Student: The target is a DUF6036 domain-containing protein from Pseudobdellovibrionaceae: MGQVTKEQLKELFTRVDKRLKKKLDVYIIGGASAILGYEVIKETNDVDVDGPIDPDFKAIFEDEADTLGLDLYLSSRGIFSPPDGYRNRCHSEDFPAEKLRVWYLDQYDLAISKLDRGLGKDYEDLQRVHKKKPFSYEQLIEIFNNEYINVSAIGNLREKKMNLVDLILNLFGSEYAEDAKKKVGL

The starting design is a 64-residue minibinder: MSEEDLSKFDYLIERFEYFEEKFKEFEEKVRNGESSDDDEEKIVEQGEHLINLIRIFLRDLLKR

Predicted starting complex, target first:
């Protein structure tokens, strides 16, 4: 498993676009979304997508990945629930394309979607995102309370709230974390 | 040290108590032969996360 960069993914998508026979929108989630949108460098074998995968797209993607020496394949496996409305906040990736449009997660949806399992090794990635495009403390709380908790009510609510407070501590420090504890009802 | 500084320790204590709960659950799975590689990965990740929280907390106190 090697490191995958934004440039490698863009080259791969450019090659895929040339072979597609129809226009296609693809919503990239998980680690690949962090690579594309925020130039996080990660070791990965998967490019996770939201929704069903077009079979021709999958075949072309994996063939071109192999040609480039990338050990990558498409997956649409179940993932953490993003905040409600996340697709309206997605951004399109800019690359030479006539048929393929690649969307990646907005930084808030990227960060909050990781709260189901806790931050773990993701905290460094999110600090990099924060340095590049600073998070608003208020926006994180708003999306969590209004768009995430309602959608991800299944599972351990206390754990999700603690993971949010941990994120706030990591990004903004302990004074903000103390306030966040109150605002999420922990 | 201020009362606000002391309340920051309260959160860390809560986080440790939660980890202890999870670790006891993991130990019981191990004793019953029910643990998985995923269970082991989760408990390690939670421990590593706590170490990071301690580092952030101490750095924040030193900056004041």
């Amino acid at each position: 498993m090697g490191q995958v960069t934004k440039e490698q993914l863009k080259e791969l998508f450019t090659r895929v676009d040339k072979r597609l026979k129809k226009k296609l929108d693809v919503y990239i989630i998980g680690g690949a979304s962090a690579i594309l949108g925020y130039e996080v460098i990660k070791e990965t074998n998967d490019v996770d997508v939201d929704g069903p995968i077009d079979p021709d797209f999958k075949a072309i993607f994996e063939d071109e990945a192999d040609t480039l020496g990338l050990d990558l394949y498409l997956s649409s496996r179940g993932i953490f629930s993003p905040p409600d409305g996340y697709r309206n906040r997605c951004h399109s990736e800019d690359f030479p394309a006539e048929k393929l449009r690649v969307w990646y997660l907005d930084q808030y949806d990227l960060a909050i979607s990781k709260l189901d399992r806790g931050l773990g090794k993701d905290y460094e990635d999110l600090q990099r995102v924060h340095k590049k495009k600073p998070f608003s403390y208020e926006q994180l709380i708003e999306i969590f309370n209004n768009e995430y908790i309602n959608v991800s009510a299944i599972g351990n609510l206390r754990e999700k709230k603690m993971n949010l407070v941990d994120l706030i501590l990591n990004l903004f420090g302990s004074e903000y974390a103390e306030d966040a504890k109150k605002k999420v009802g922990l | 040290m201020s009362e606000e500084d002391l309340s920051k320790f309260d959160y860390l204590i809560e986080r440790f108590e939660y980890f202890e709960e999870k670790f006891k659950e993991f130990e019981e799975k191990v004793r019953n032969g029910e643990s998985s590689d995923d269970d082991e990965e989760k408990i390690v990740e939670q421990g590593e996360h706590l170490i990071n929280l301690i580092r952030i907390f101490l750095r924040d106190l030193l900056k004041r």

Where do they meet?

Tutor: Two binder helices lie against a largely helical site spanning target residues R117 to Q127 and N156 to L186. Every residue we discuss numbered above 64 is the target's, and the rest are the binder's. All structures and outcomes here are predicted rather than measured, and real binding may differ.

Student: Could K8R+R15L weaken the interaction with the target?

Tutor: Yes, it is predicted to, so the starting design remains the parent. On helix 1, K8 hydrogen-bonds to target S174, while R15 rests against M162, hydrogen-bonds to N163 and forms a salt bridge with D166. Leucine cannot make those polar bonds, a plausible cause, but the mutant has no reliable placement and either mutation could contribute.

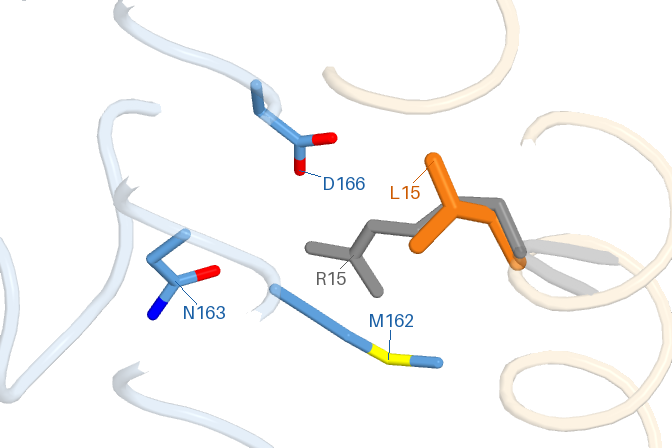
R15L overlaid on the parent's pose near target M162, N163 and D166, with the old side chain gray, the new orange and target residues blue. Here and below, any dashes link polar atoms that lie close in one sampled model; the text follows the consensus of the predictions, so the two can differ.

Student: Does K8I+F16K+K42L make this binder stickier?

Tutor: Yes, stickier in the prediction, and it becomes the parent. I8 trades lysine's hydrogen bond for packing across target S174, A177 and E178. Position 16 makes no consistent contact, and position 42 only grazes the target. That suggests I8 matters most, though it is not isolated.

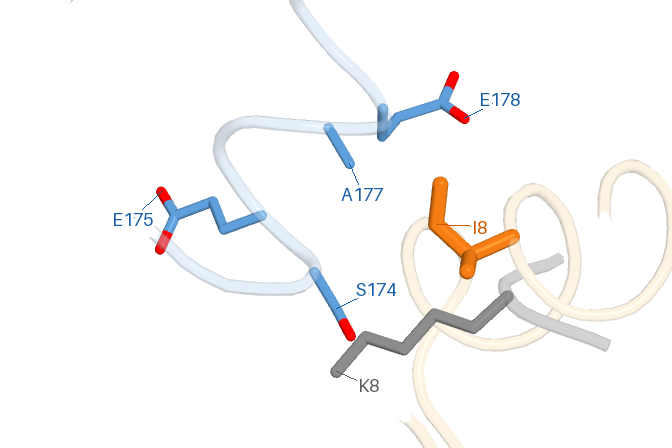
K8I beside target S174, E175, A177 and E178.

Student: Does E14Q+R15Y render the binder less effective?

Tutor: Yes, predicted binding is far poorer, with no dependable bound arrangement. In the parent, E14 pairs with target R158 and R15 with D166. Both replacements are neutral, so helix 1 presumably loses both salt bridges.

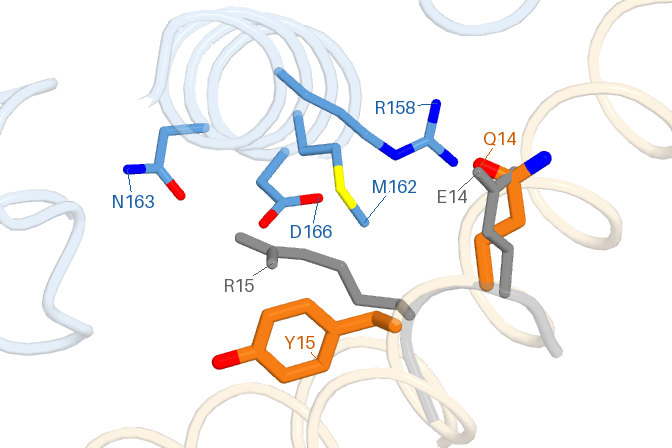
E14Q+R15Y overlaid on the parent's pose near target R158, M162, N163 and D166.

Student: Tell me plainly whether Y11G helps or harms binding.

Tutor: It harms predicted binding greatly. Y11 lies against target M162, V165 and K181 and hydrogen-bonds to D166 and the M162 backbone. Glycine removes both ring and hydroxyl and may loosen helix 1, which could explain why the mutant finds no clear docking position.

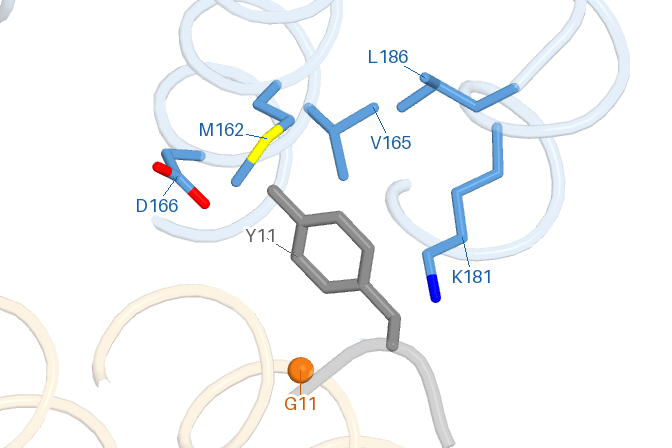
Y11G among target M162, V165, D166, K181 and L186.

Student: Is R15Q favourable or unfavourable for binding?

Tutor: Strongly unfavourable, as modelled, and the complex becomes uncertain. Glutamine can hydrogen-bond, but it is shorter than arginine and uncharged. This single mutation suggests that polarity alone is insufficient opposite target D166.

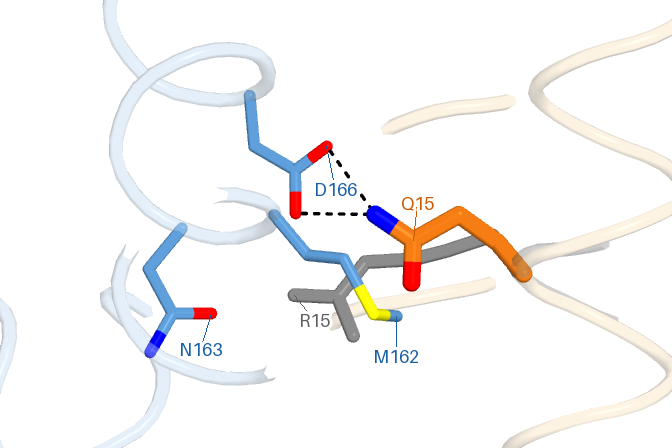
R15Q facing target M162, N163 and D166.

Student: Could Y18G+D60Y weaken the interaction?

Tutor: Yes, weakening is expected. Glycine removes the helix 1 tyrosine that touches and hydrogen-bonds to target E159. On helix 2, a bulky ring replaces D60, which only skims G173 and S174. With no trustworthy placement, their effects cannot be separated.

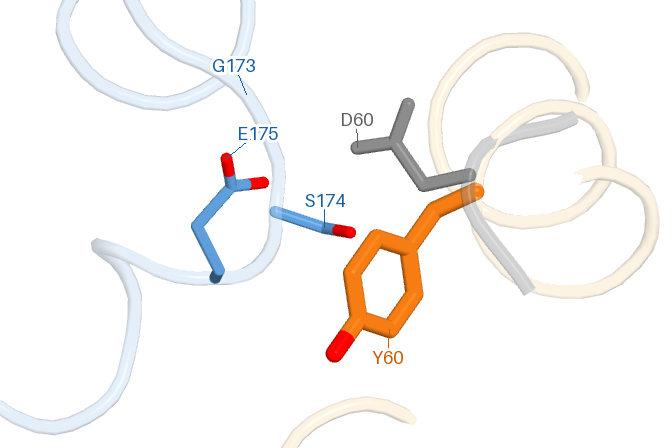
D60Y near target G173, S174 and E175.

Student: Does I8L+L53V make the binder stickier?

Tutor: No, it is predicted to be less sticky, and its position is unresolved. The parent's I8 sits against target S174, A177 and E178, and L53 on helix 2 against D166 and L169. Both stay hydrophobic, so branching or reach probably matters at one or both.

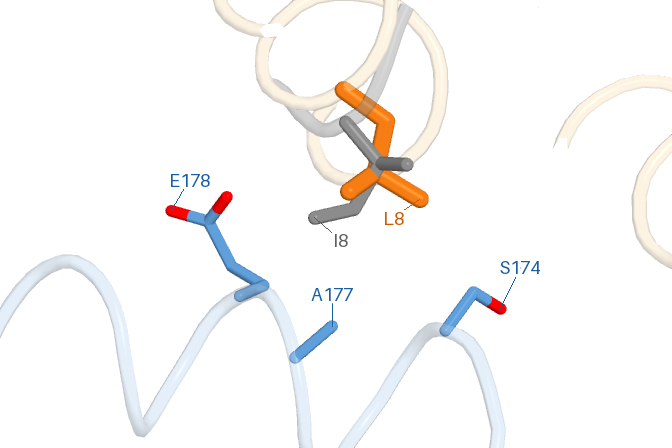
I8L beside target S174, A177 and E178.

Student: Does R15N make the binder less effective?

Tutor: Yes, far less effective in the prediction, without a settled complex. Asparagine is neutral and shorter still than glutamine. Every replacement tried here fits the inference that target N163 and D166 call for arginine's length and positive charge.

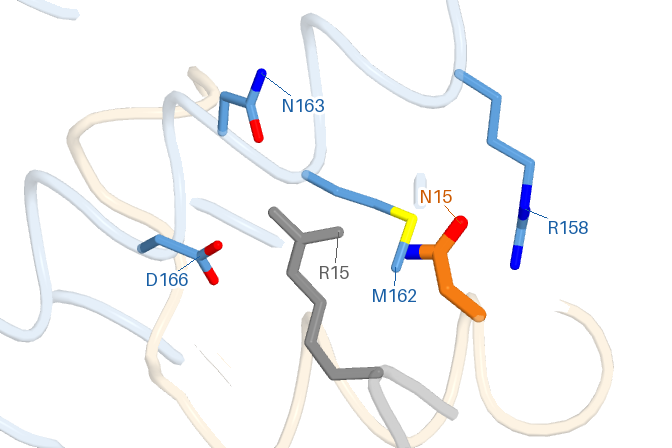
R15N overlaid on the parent's pose near target R158, M162, N163 and D166.

Student: Does E45Q+H49N help or harm?

Tutor: It helps predicted binding, giving a new parent. On helix 2, Q45 gives up a salt bridge with target K121 to lie along R117 and hydrogen-bond to the G118 backbone. N49 exchanges histidine's contacts with Y123 and D166 for hydrogen bonds to the R117 and G120 backbone. Amides both donate and accept hydrogen bonds, which may suit this loop and its edge. Meanwhile, binder E48 takes over the K121 salt bridge, and Q46 bonds to E159.

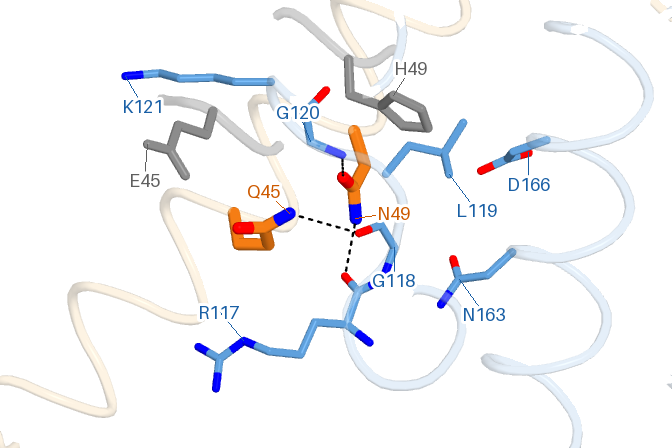
E45Q+H49N with target R117 through K121, N163 and D166.

Student: State whether S2T+D60E is favourable or unfavourable.

Tutor: Favourable, by prediction, and both are carried forward. Position 2, in a loop, has no lasting target contact. The longer E60 rests on target G173, which aspartate only brushes, and binder R59 gains a hydrogen bond to N170. Extra reach may help, but the E48 salt bridge and Q45 backbone bond disappear, so the contacts explain this only partly.

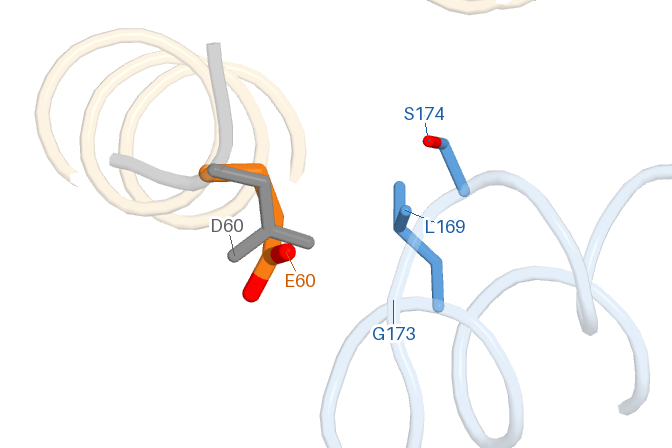
D60E near target L169, G173 and S174.

Student: Could Y11R+Q46A weaken the interaction?

Tutor: Yes, it is expected to weaken it greatly, leaving no convincing placement. Arginine puts a flexible positive group where tyrosine's ring meets target V165 and the positive K181. Alanine cannot keep Q46's hydrogen bond to E159. Either could be costly.

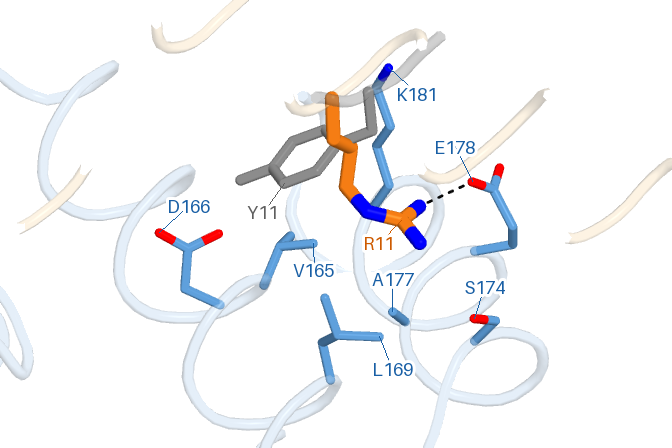
Y11R among target V165, D166, L169, S174, A177, E178 and K181.

Student: Does N52S make the binder stickier?

Tutor: Yes, stickier as modelled, and this is now the parent. On helix 2, serine keeps asparagine's hydrogen bond to the target G120 backbone and its packing with G120 and Y123, so local contacts don't explain the gain. The smaller residue might let the binder settle differently: D5 now bonds to target S174, Q45 bonds to R117, and I8 meets A177.

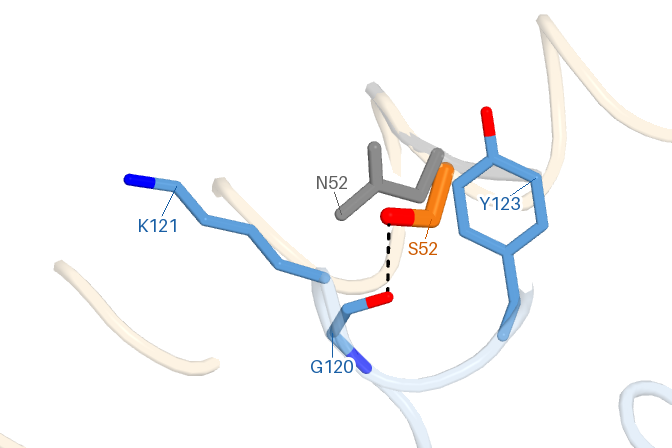
N52S beside target G120, K121 and Y123.

Student: Does Y18D+S52N+R55K render the binder less effective?

Tutor: Yes, predicted binding falls. Y18 hydrogen-bonds to target N156 and E159 and leans on E159 and M162. D18 instead gains a salt bridge with R158 but puts negative charge near E159, a likely repulsion. S52N also undoes the previous gain, while K55 keeps arginine's contact with Y123, so D18 cannot take all the blame.

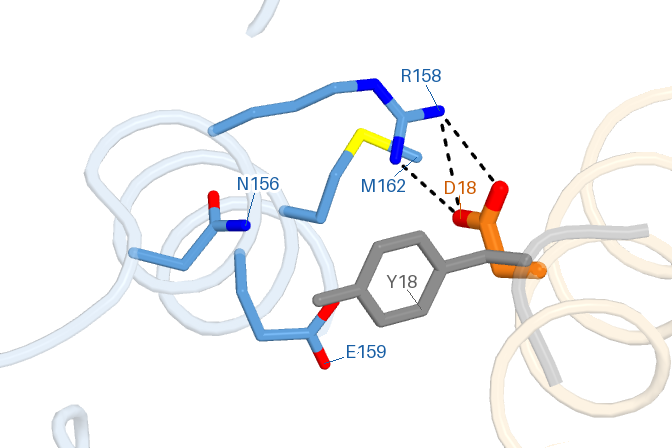
Y18D among target N156, R158, E159 and M162.

Student: Tell me plainly whether E4R+Q46N helps or harms.

Tutor: It harms predicted binding badly, even though R4, early in helix 1, adds a hydrogen bond to target S174 and contact with E178. The shorter N46 loses its hydrogen bond to E159, and the contacts gained with N52S vanish. Those losses may outweigh the additions.

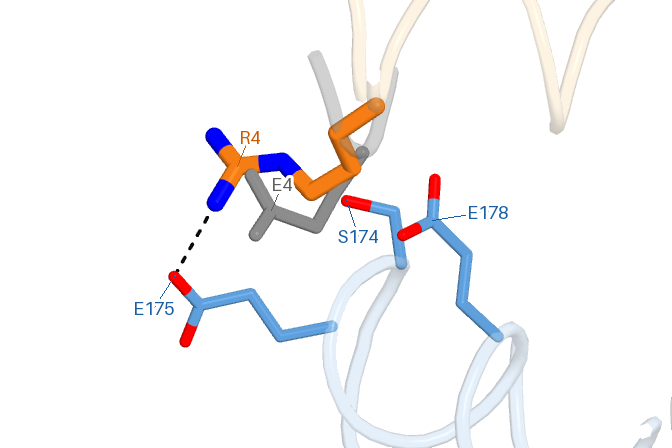
E4R beside target S174, E175 and E178.

Student: Is Q46M+E48A favourable or unfavourable?

Tutor: Very unfavourable in the prediction. Methionine lacks glutamine's amide and scarcely reaches target E159, while alanine loses E48's packing against K121. Every mutant replacing Q46 fares much worse, hinting that its hydrogen bond matters, though each carries a second mutation.

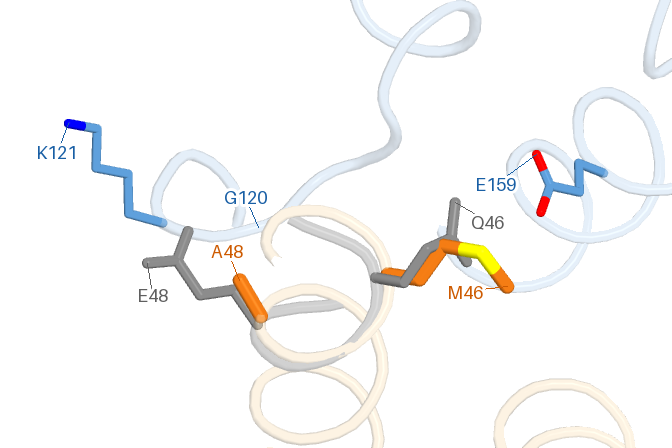
Q46M+E48A near target G120, K121 and E159.

Student: Could E4A+D5Q weaken the interaction?

Tutor: Unlikely; it is predicted to strengthen it, and both are kept. A4 retains contact with target S174 and E175 and adds E178. Q5 loses aspartate's hydrogen bond to S174, but binder E60 now bonds there. Removing negative charges near the acidic E175 and E178 plausibly eases repulsion, though neither mutation is tested alone.

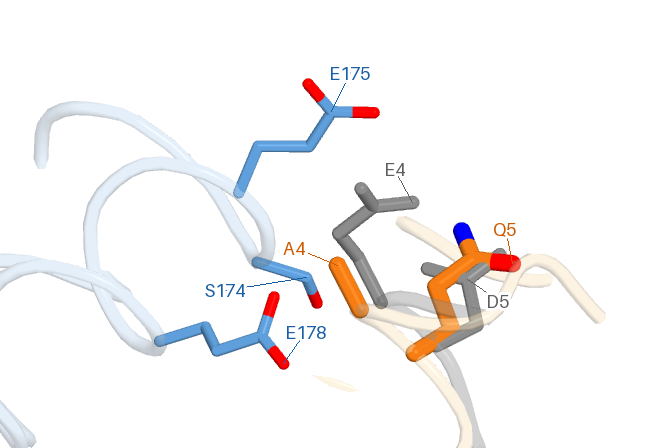
E4A+D5Q beside target S174, E175 and E178.

Student: Which design is best overall?

Tutor: That one, predicted to bind far better than the start, with a confidently modelled interface. It carries S2T+E4A+D5Q+K8I+F16K+K42L+E45Q+H49N+N52S+D60E.

Its sequence is: MTEAQLSIFDYLIERKEYFEEKFKEFEEKVRNGESSDDDEELIVQQGENLISLIRIFLRELLKR

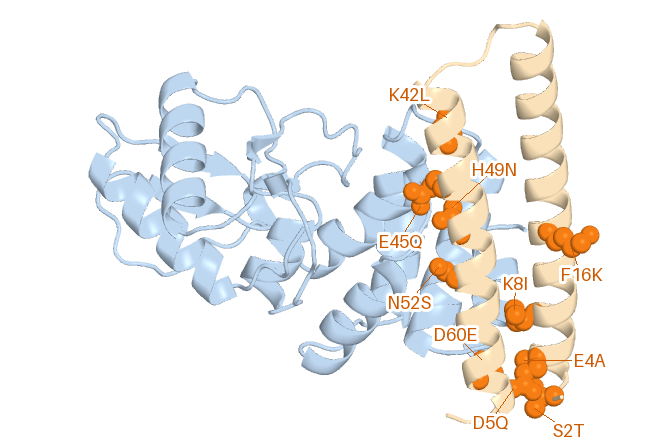
The final complex, with the target pale blue, the binder pale orange and side chains differing from the start as orange spheres.

Student: So what does this target want from a binder?

Tutor: The predictions most clearly favour tyrosine at binder position 11, packing among target M162, V165 and K181 while bonding to D166, and arginine at 15, reaching N163 and D166. Small, polar serine at 52, beside G120, also has support from a single mutation.

Evidence from combined mutations favours isoleucine at 8, tyrosine at 18 and glutamine at 46 facing target E159, amides at 45 and 49 along R117 to G120, and glutamate at 60 near S174. Uncharged residues at 4 and 5 appear to suit the acidic patch, while binder L53 and I56 supply hydrophobic packing.

The predictions discourage stripping the tyrosines' rings, neutralising position 15, losing the reach or amide of Q46, and placing negative charge beside target E159 or E175.